# Side-chain changes in a minibinder for a DUF1579 domain-containing protein

The target was a DUF1579 domain-containing protein from Alphaproteobacteria.

Target sequence: MRLLKKLCFATTALVLFAPPASSQEPETAPVPRAVTALKGCWKGSGEVMGKAVTIALTAGPIAHDALFVVDAASVASADPTDRYAAHLIFGGADKDPARITGFWADSFGGAYTATGSGQVRADGFEMVYPYPDNDFVNRWHITPGQLTWQIVARDAKGVEQPFASYTLRTAACG

Starting binder sequence: MDSDKPFTYKELFELFRAFHKFKHGLKKLFEIRGFDPNNPEDREELIEIIEDFISDVEEVLRRREQ

This is the structural model for those sequences.
Amino acid sequence: MRLLKKLCFATTALVLFAPPASSQEPETAPVPRAVTALKGCWKGSGEVMGKAVTIALTAGPIAHDALFVVDAASVASADPTDRYAAHLIFGGADKDPARITGFWADSFGGAYTATGSGQVRADGFEMVYPYPDNDFVNRWHITPGQLTWQIVARDAKGVEQPFASYTLRTAACG
Amino acid sequence: MDSDKPFTYKELFELFRAFHKFKHGLKKLFEIRGFDPNNPEDREELIEIIEDFISDVEEVLRRREQ
């Protein structure tokens, strides 16, 4: 009978044309995996403006996984009273999984906070924190058990001057 | 010299910023605008850039002596 065949075609056609399920949530961009790969604790050494330092990092998700923090503590190798601390906050960018947002706050105080932006790279990520007279470019390179973190001052011509360089390895958090 | 101790983290950063501010000011005057030594406004701007740099360095040194 023609009615039974019409019902079968209508049912099949409706299933085939159902809209796809919603793809991605547009309201909260995830922190890129290149950044969350820093999760855990790290210890190492480096140089800041020619000063030899030791450094420890503690990194993990904050704010219900909406953001990620890296807390840095550094001490001059020659003077244990010469200390530095920073809180580096990272987020994702809406509709761009390779873009990173950032906020830098440190022991120099509230007048020295900076907003930054960055990009995922093959073996890590890069952040740019603009200052009036130069950019500070942070390059994070992550391999199993090892982390390098380099900071350069970049002028308007793109010429880079070294500022800081650190090499760290995974460590116990406590 | 009264200040023979090593510069601290913050002192080094303040000197680093003073130097970059100085270089940025010189670049704007010489490369972007084109410095004219016969223009008194250009000469006055150059003096200001130099004086700002000296003032920044003196402030760091003054704090070390306290």
């Amino acid at each position: 009978m023609r009615l039974l065949k019409k019902l079968c075609f209508a049912t099949t056609a409706l299933v085939l044309f159902a809209p796809p399920a919603s793809s991605q949530e547009p309201e909260t961009a995830p922190v890129p995996r290149a950044v969350t790969a820093l999760k855990g604790c790290w210890k190492g050494s480096g140089e800041v403006m020619g000063k030899a330092v030791t450094i420890a990092l503690t990194a993990g998700p904050i704010a219900h996984d909406a953001l990620f923090v890296v807390d840095a503590a550094s001490v001059a190798s020659a003077d244990p009273t010469d200390r530095y601390a920073a809180h580096l906050i990272f987020g994702g960018a809406d509709k761009d999984p390779a873009r990173i947002t950032g906020f830098w706050a440190d022991s120099f105080g509230g007048a020295y906070t900076a907003t930054g932006s960055g990009q995922v790279r093959a073996d890590g990520f890069e952040m740019v924190y603009p200052y009036p007279d130069n950019d500070f470019v942070n390059r994070w390179h992550i391999t199993p058990g090892q982390l390098t973190w380099q900071i350069v001052a970049r002028d308007a011509k793109g010429v880079e001057q070294p500022f800081a360089s650190y090499t760290l390895r995974t460590a116990a958090c406590g | 010299m009264d200040s023979d101790k090593p510069f601290t983290y913050k002192e080094l950063f303040e000197l680093f910023r003073a130097f970059h501010k100085f270089k940025h000011g010189l670049k704007k005057l010489f490369e972007i605008r084109g410095f004219d030594p016969n223009n008194p406004e250009d000469r006055e701007e150059l003096i200001e850039i130099i004086e700002d740099f000296i003032s920044d360095v003196e402030e760091v040194l003054r704090r070390r002596e306290q």

None of these binders was made or assayed; all structures and effects on binding are computed predictions.

1. The first candidate carried K27Y, in the binder's first helix. The starting design could not be placed reliably on the target, so K27 had no assignable contacts. The predicted effect was strongly positive, and this became the best design so far. Y27 lay against A156 and K157 in a target loop. Its ring probably covered the alanine and the lysine's hydrocarbon stem, and removing a positive charge near target K157 may also have helped.

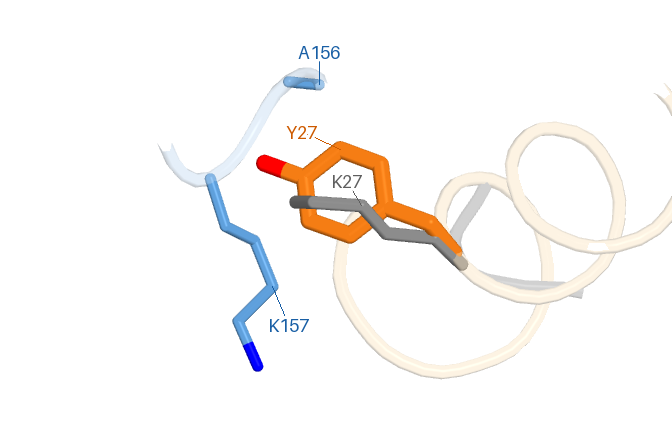
Binder mutation K27Y, with the old side chain in gray, the new one in orange, and target residues A156 and K157 in blue. Dashes in these pictures mark polar contacts in a single prediction; a bond that most other predictions lack is treated as absent in the text.

2. F7L changed a binder loop residue whose backbone hydrogen-bonded to target K51. The predicted effect was neutral, and F7 stayed. Leucine made the same bond, as might be expected for an interaction belonging to the main chain.

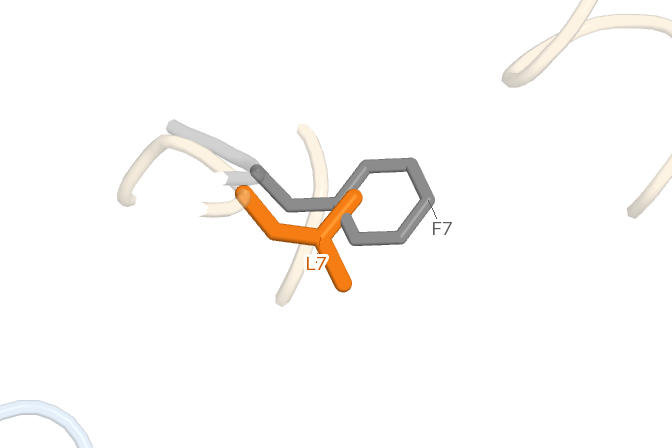
Binder mutation F7L, with no target residue near enough to draw.

3. F7W put a larger ring at the same position, where phenylalanine offered its backbone bond to target K51. Predicted binding was essentially unchanged, and the mutation was set aside. The bond persisted with tryptophan, suggesting that side-chain size mattered little here.

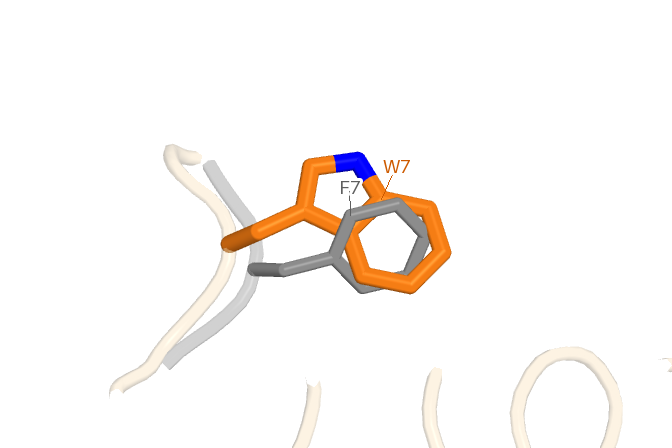
Binder mutation F7W, with no target residue within drawing range.

4. R33K exchanged one positive residue for another at a first-helix position with no lasting target contact. It had no appreciable predicted effect, so R33 remained. Lysine found no steady partner either, which probably explains the indifference.

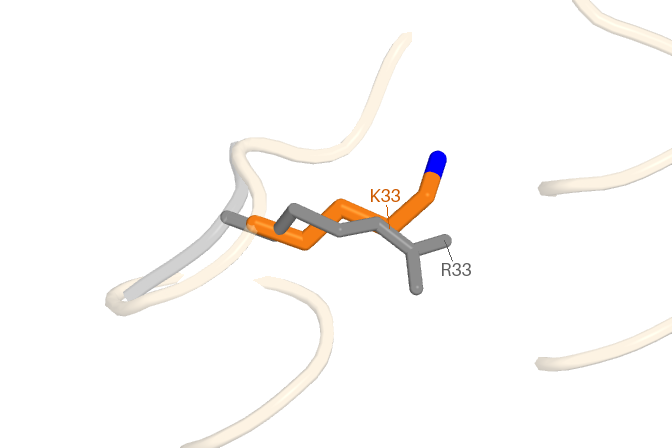
Binder mutation R33K, with the target too distant to be drawn.

5. E31Y replaced a first-helix glutamate that rested against target K157 and formed a salt bridge with it. The predicted effect was negative, and the candidate was dropped. Tyrosine still touched K157 but could not pair with its charge. In this design, contact alone apparently did not make up for the salt bridge.

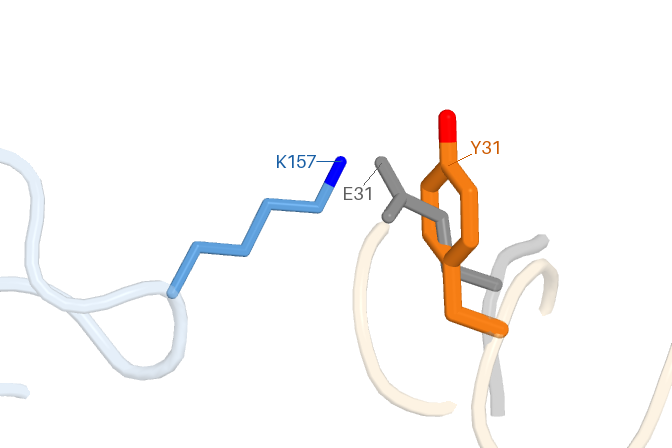
Binder mutation E31Y beside target K157.

6. Binder K21, also in the first helix, lay against target D133 before the mutation K21Y. This candidate had a negative predicted effect and was not kept. Tyrosine touched the same aspartate, so the contacts alone did not explain the result. Lysine's positive charge may have suited that acidic neighbor even without a defined salt bridge.

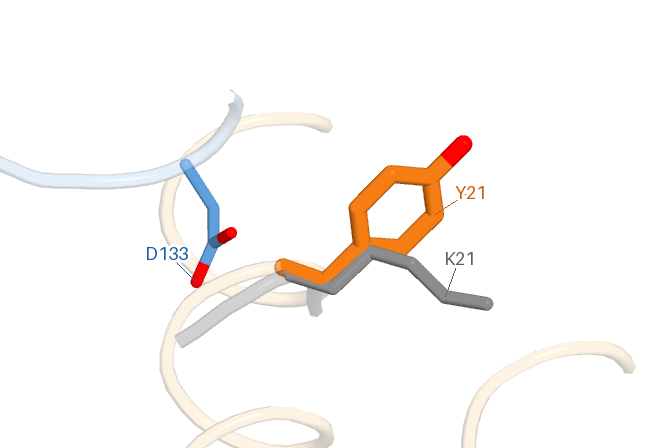
Binder mutation K21Y beside target D133.

7. F13Q altered a first-helix phenylalanine nestled among target M49, F108, Y112, F136 and F163. The predicted effect was strongly negative, and F13 was retained. With glutamine, the binder no longer had a dependable modelled position on the target. A polar amide was probably a poor substitute for a ring in this hydrophobic, largely aromatic pocket.

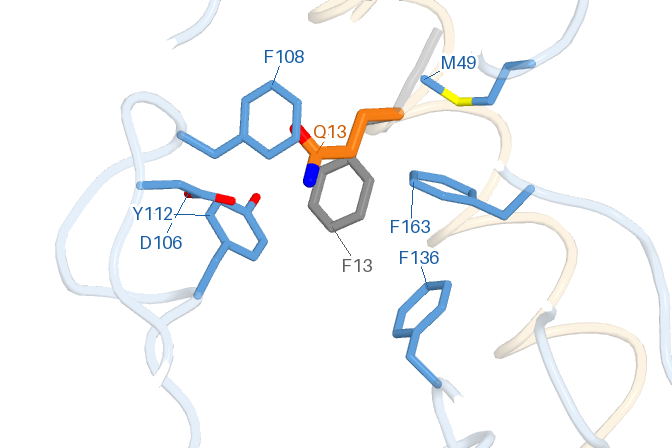
Binder mutation F13Q laid onto the earlier design's pose, with target M49, D106, F108, Y112, F136 and F163.

8. F13V put a small hydrophobic residue in place of the same ring, which had spanned the target pocket around M49 and F136. Against the best design so far, the predicted effect was negative, so F13 again stayed. Valine reached only target F108 and F163, and binder F16 lost contact with target Q161. Together, the two substitutions suggested that the pocket needed bulk as well as nonpolar character.

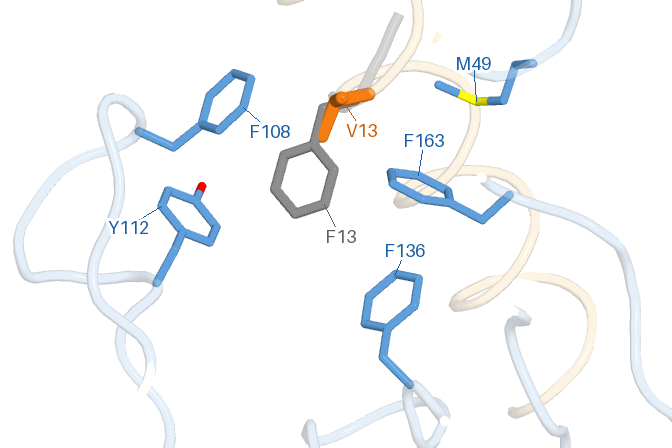
Binder mutation F13V among target M49, F108, Y112, F136 and F163.

9. E14D shortened an acidic side chain in the first helix that had no consistent partner on the target. The prediction hardly moved, and E14 was kept. Aspartate just grazed target Y112, presumably too lightly to matter.

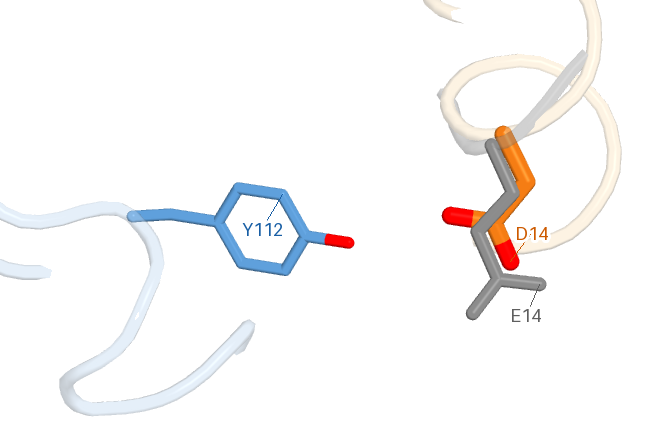
Binder mutation E14D near target Y112.

10. E31L placed leucine where glutamate had touched target K157 and paired with its charge. A negative predicted effect left E31 in place. Like tyrosine, leucine kept the contact without the salt bridge, again suggesting that the charge pair was useful in the design as it then stood.

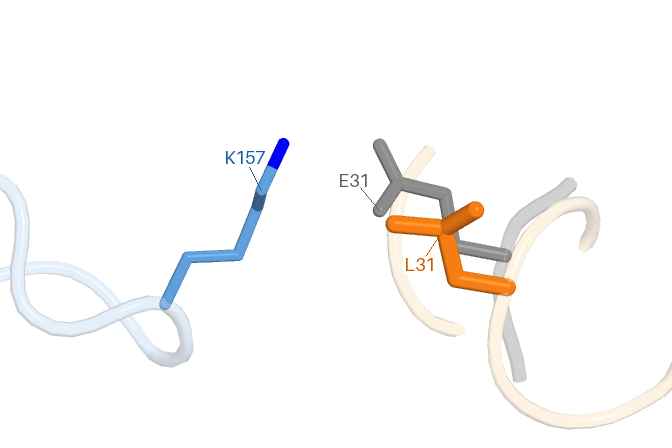
Binder mutation E31L beside target K157.

11. R17L changed an arginine that sat one helical turn from binder F13 and leaned on target Y112. The predicted effect was positive, and R17L joined K27Y in the best design so far. Leucine contacted target Y131 and F136 as well as Y112. Elsewhere, binder F13 reached target Y131, and binder H24 gained a hydrogen bond to target D133. A compact nonpolar side chain probably fitted this aromatic patch better than a long charged one, and may have let the helix settle.

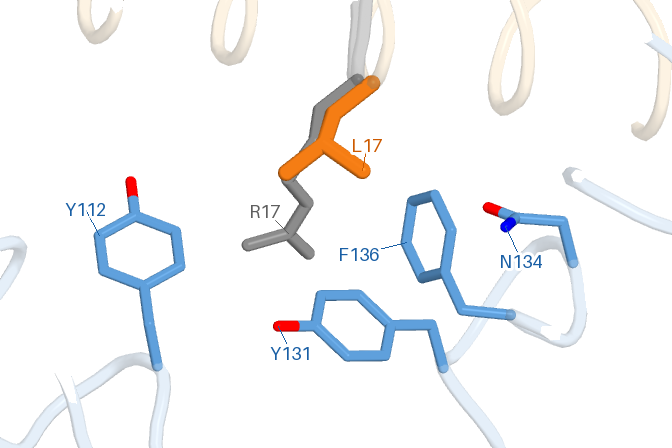
Binder mutation R17L with target Y112, Y131, N134 and F136.

12. F16L replaced a first-helix ring lying against target M49, F136, A153 and F163. This was neutral in the prediction and was not carried forward. Leucine kept those partners and added target Q161, while binder Y9 reached target F163 and binder H20 reached target D155. The added contacts brought no clear gain, and either hydrophobic residue seemed adequate here.

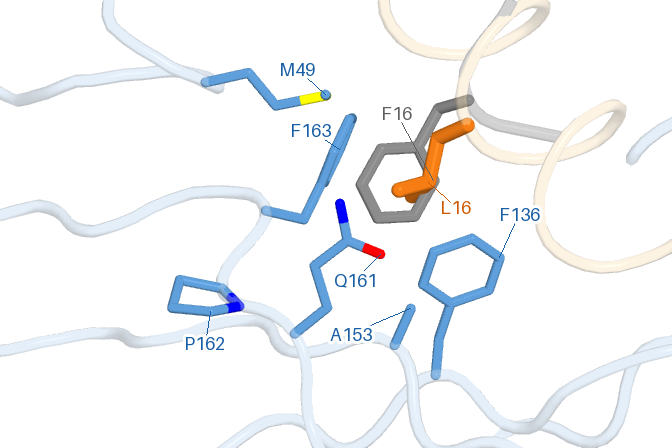
Binder mutation F16L with target M49, F136, A153, Q161, P162 and F163.

13. H24K changed the first-helix histidine that touched and hydrogen-bonded to target D133. The predicted effect was negligible, and H24 remained. Lysine lay against D133, formed a salt bridge with it, and hydrogen-bonded to the backbone of target P132. The cost of restraining a flexible side chain and stripping water from its charge may have offset these interactions.

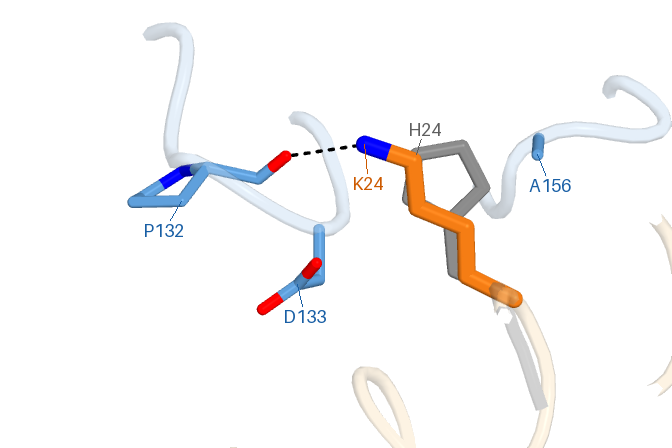
Binder mutation H24K with target P132, D133 and A156.

14. Y9L altered the start of the first helix, where tyrosine contacted target V48, D82, Y84 and F108, and its backbone hydrogen-bonded to D82. With a positive predicted effect, this candidate became the best design so far. Leucine kept the backbone bond and the contacts with V48 and D82, but traded Y84 and F108 for target K51 and V53. Binder K10 also gained a hydrogen bond to the backbone of target F108. Leucine may have fitted the valines on the target's strands more snugly, letting its neighbor approach.

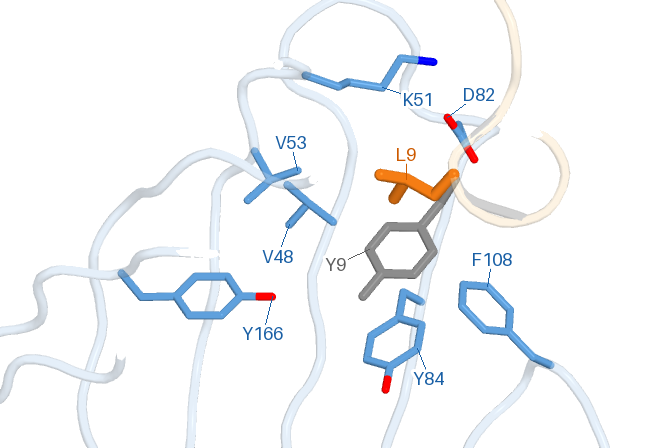
Binder mutation Y9L with target V48, K51, V53, D82, Y84, F108 and Y166.

15. E31L was tried again, now in a binder carrying L9 and L17, where E31 still touched target K157 and formed the salt bridge. This time the predicted effect was neutral, and E31 stayed. Leucine only brushed K157, so the contacts did not explain the tolerance. Perhaps a better fit elsewhere had made the charge pair less important.

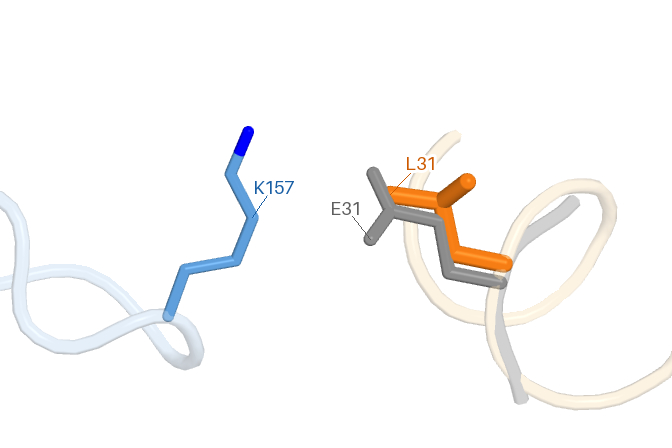
Binder mutation E31L shown with target K157.

16. L17M put a more flexible hydrophobic residue where leucine met target Y112, Y131 and F136. Predicted binding stayed about level, and L17 was retained. Methionine kept Y131 and F136 but not Y112. Binder F13 also lost target Y131, and binder K10 lost its bond to the target F108 backbone. Nonpolar character at position 17 seemed to matter more than these particular contacts.

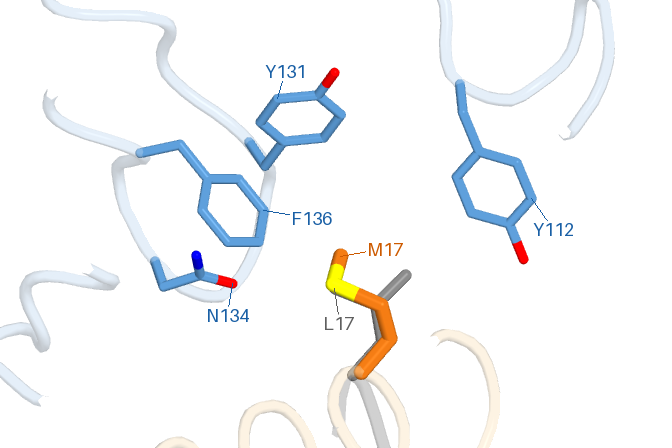
Binder mutation L17M with target Y112, Y131, N134 and F136.

The best design overall carried Y9L+R17L+K27Y. It ranked far above the start in predicted binding, and its interface was modelled with confidence.

Final binder sequence: MDSDKPFTLKELFELFLAFHKFKHGLYKLFEIRGFDPNNPEDREELIEIIEDFISDVEEVLRRREQ

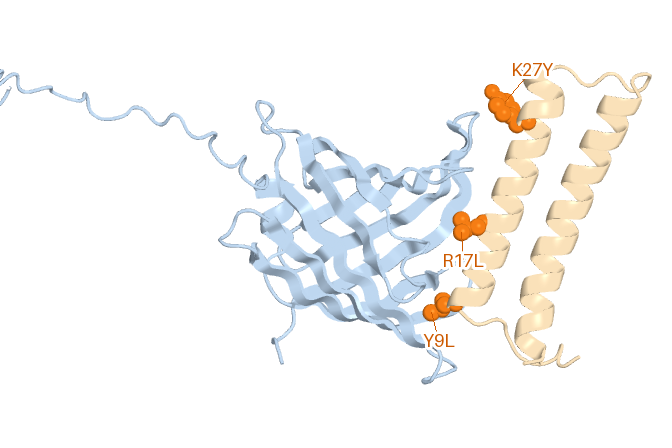
The whole final complex, with the target in pale blue, the binder in pale orange, and the side chains changed by Y9L+R17L+K27Y as orange spheres.

For this target, the predictions favored a helix with a large aromatic residue at binder position 13, seated among target M49, F108, Y112, Y131, F136 and F163. Around it they favored hydrophobic side chains: leucine at 9, phenylalanine or leucine at 16, and leucine or methionine at 17. Farther along the binder, the preference turned polar, with lysine at 21 and histidine or lysine at 24 facing target D133. Tyrosine at 27, against target A156 and K157, gave the largest predicted gain. Glutamate at 31 was the safest choice opposite K157, although leucine matched it once L9 and L17 were present.

The substitutions tried at binder positions 7, 14 and 33 made little difference, while T8, K10, L12, H20 and K23 contacted the target but were never varied. The predictions argued against a polar or small residue at 13, lysine at 27, arginine at 17, and tyrosine at 9, 21 or 31.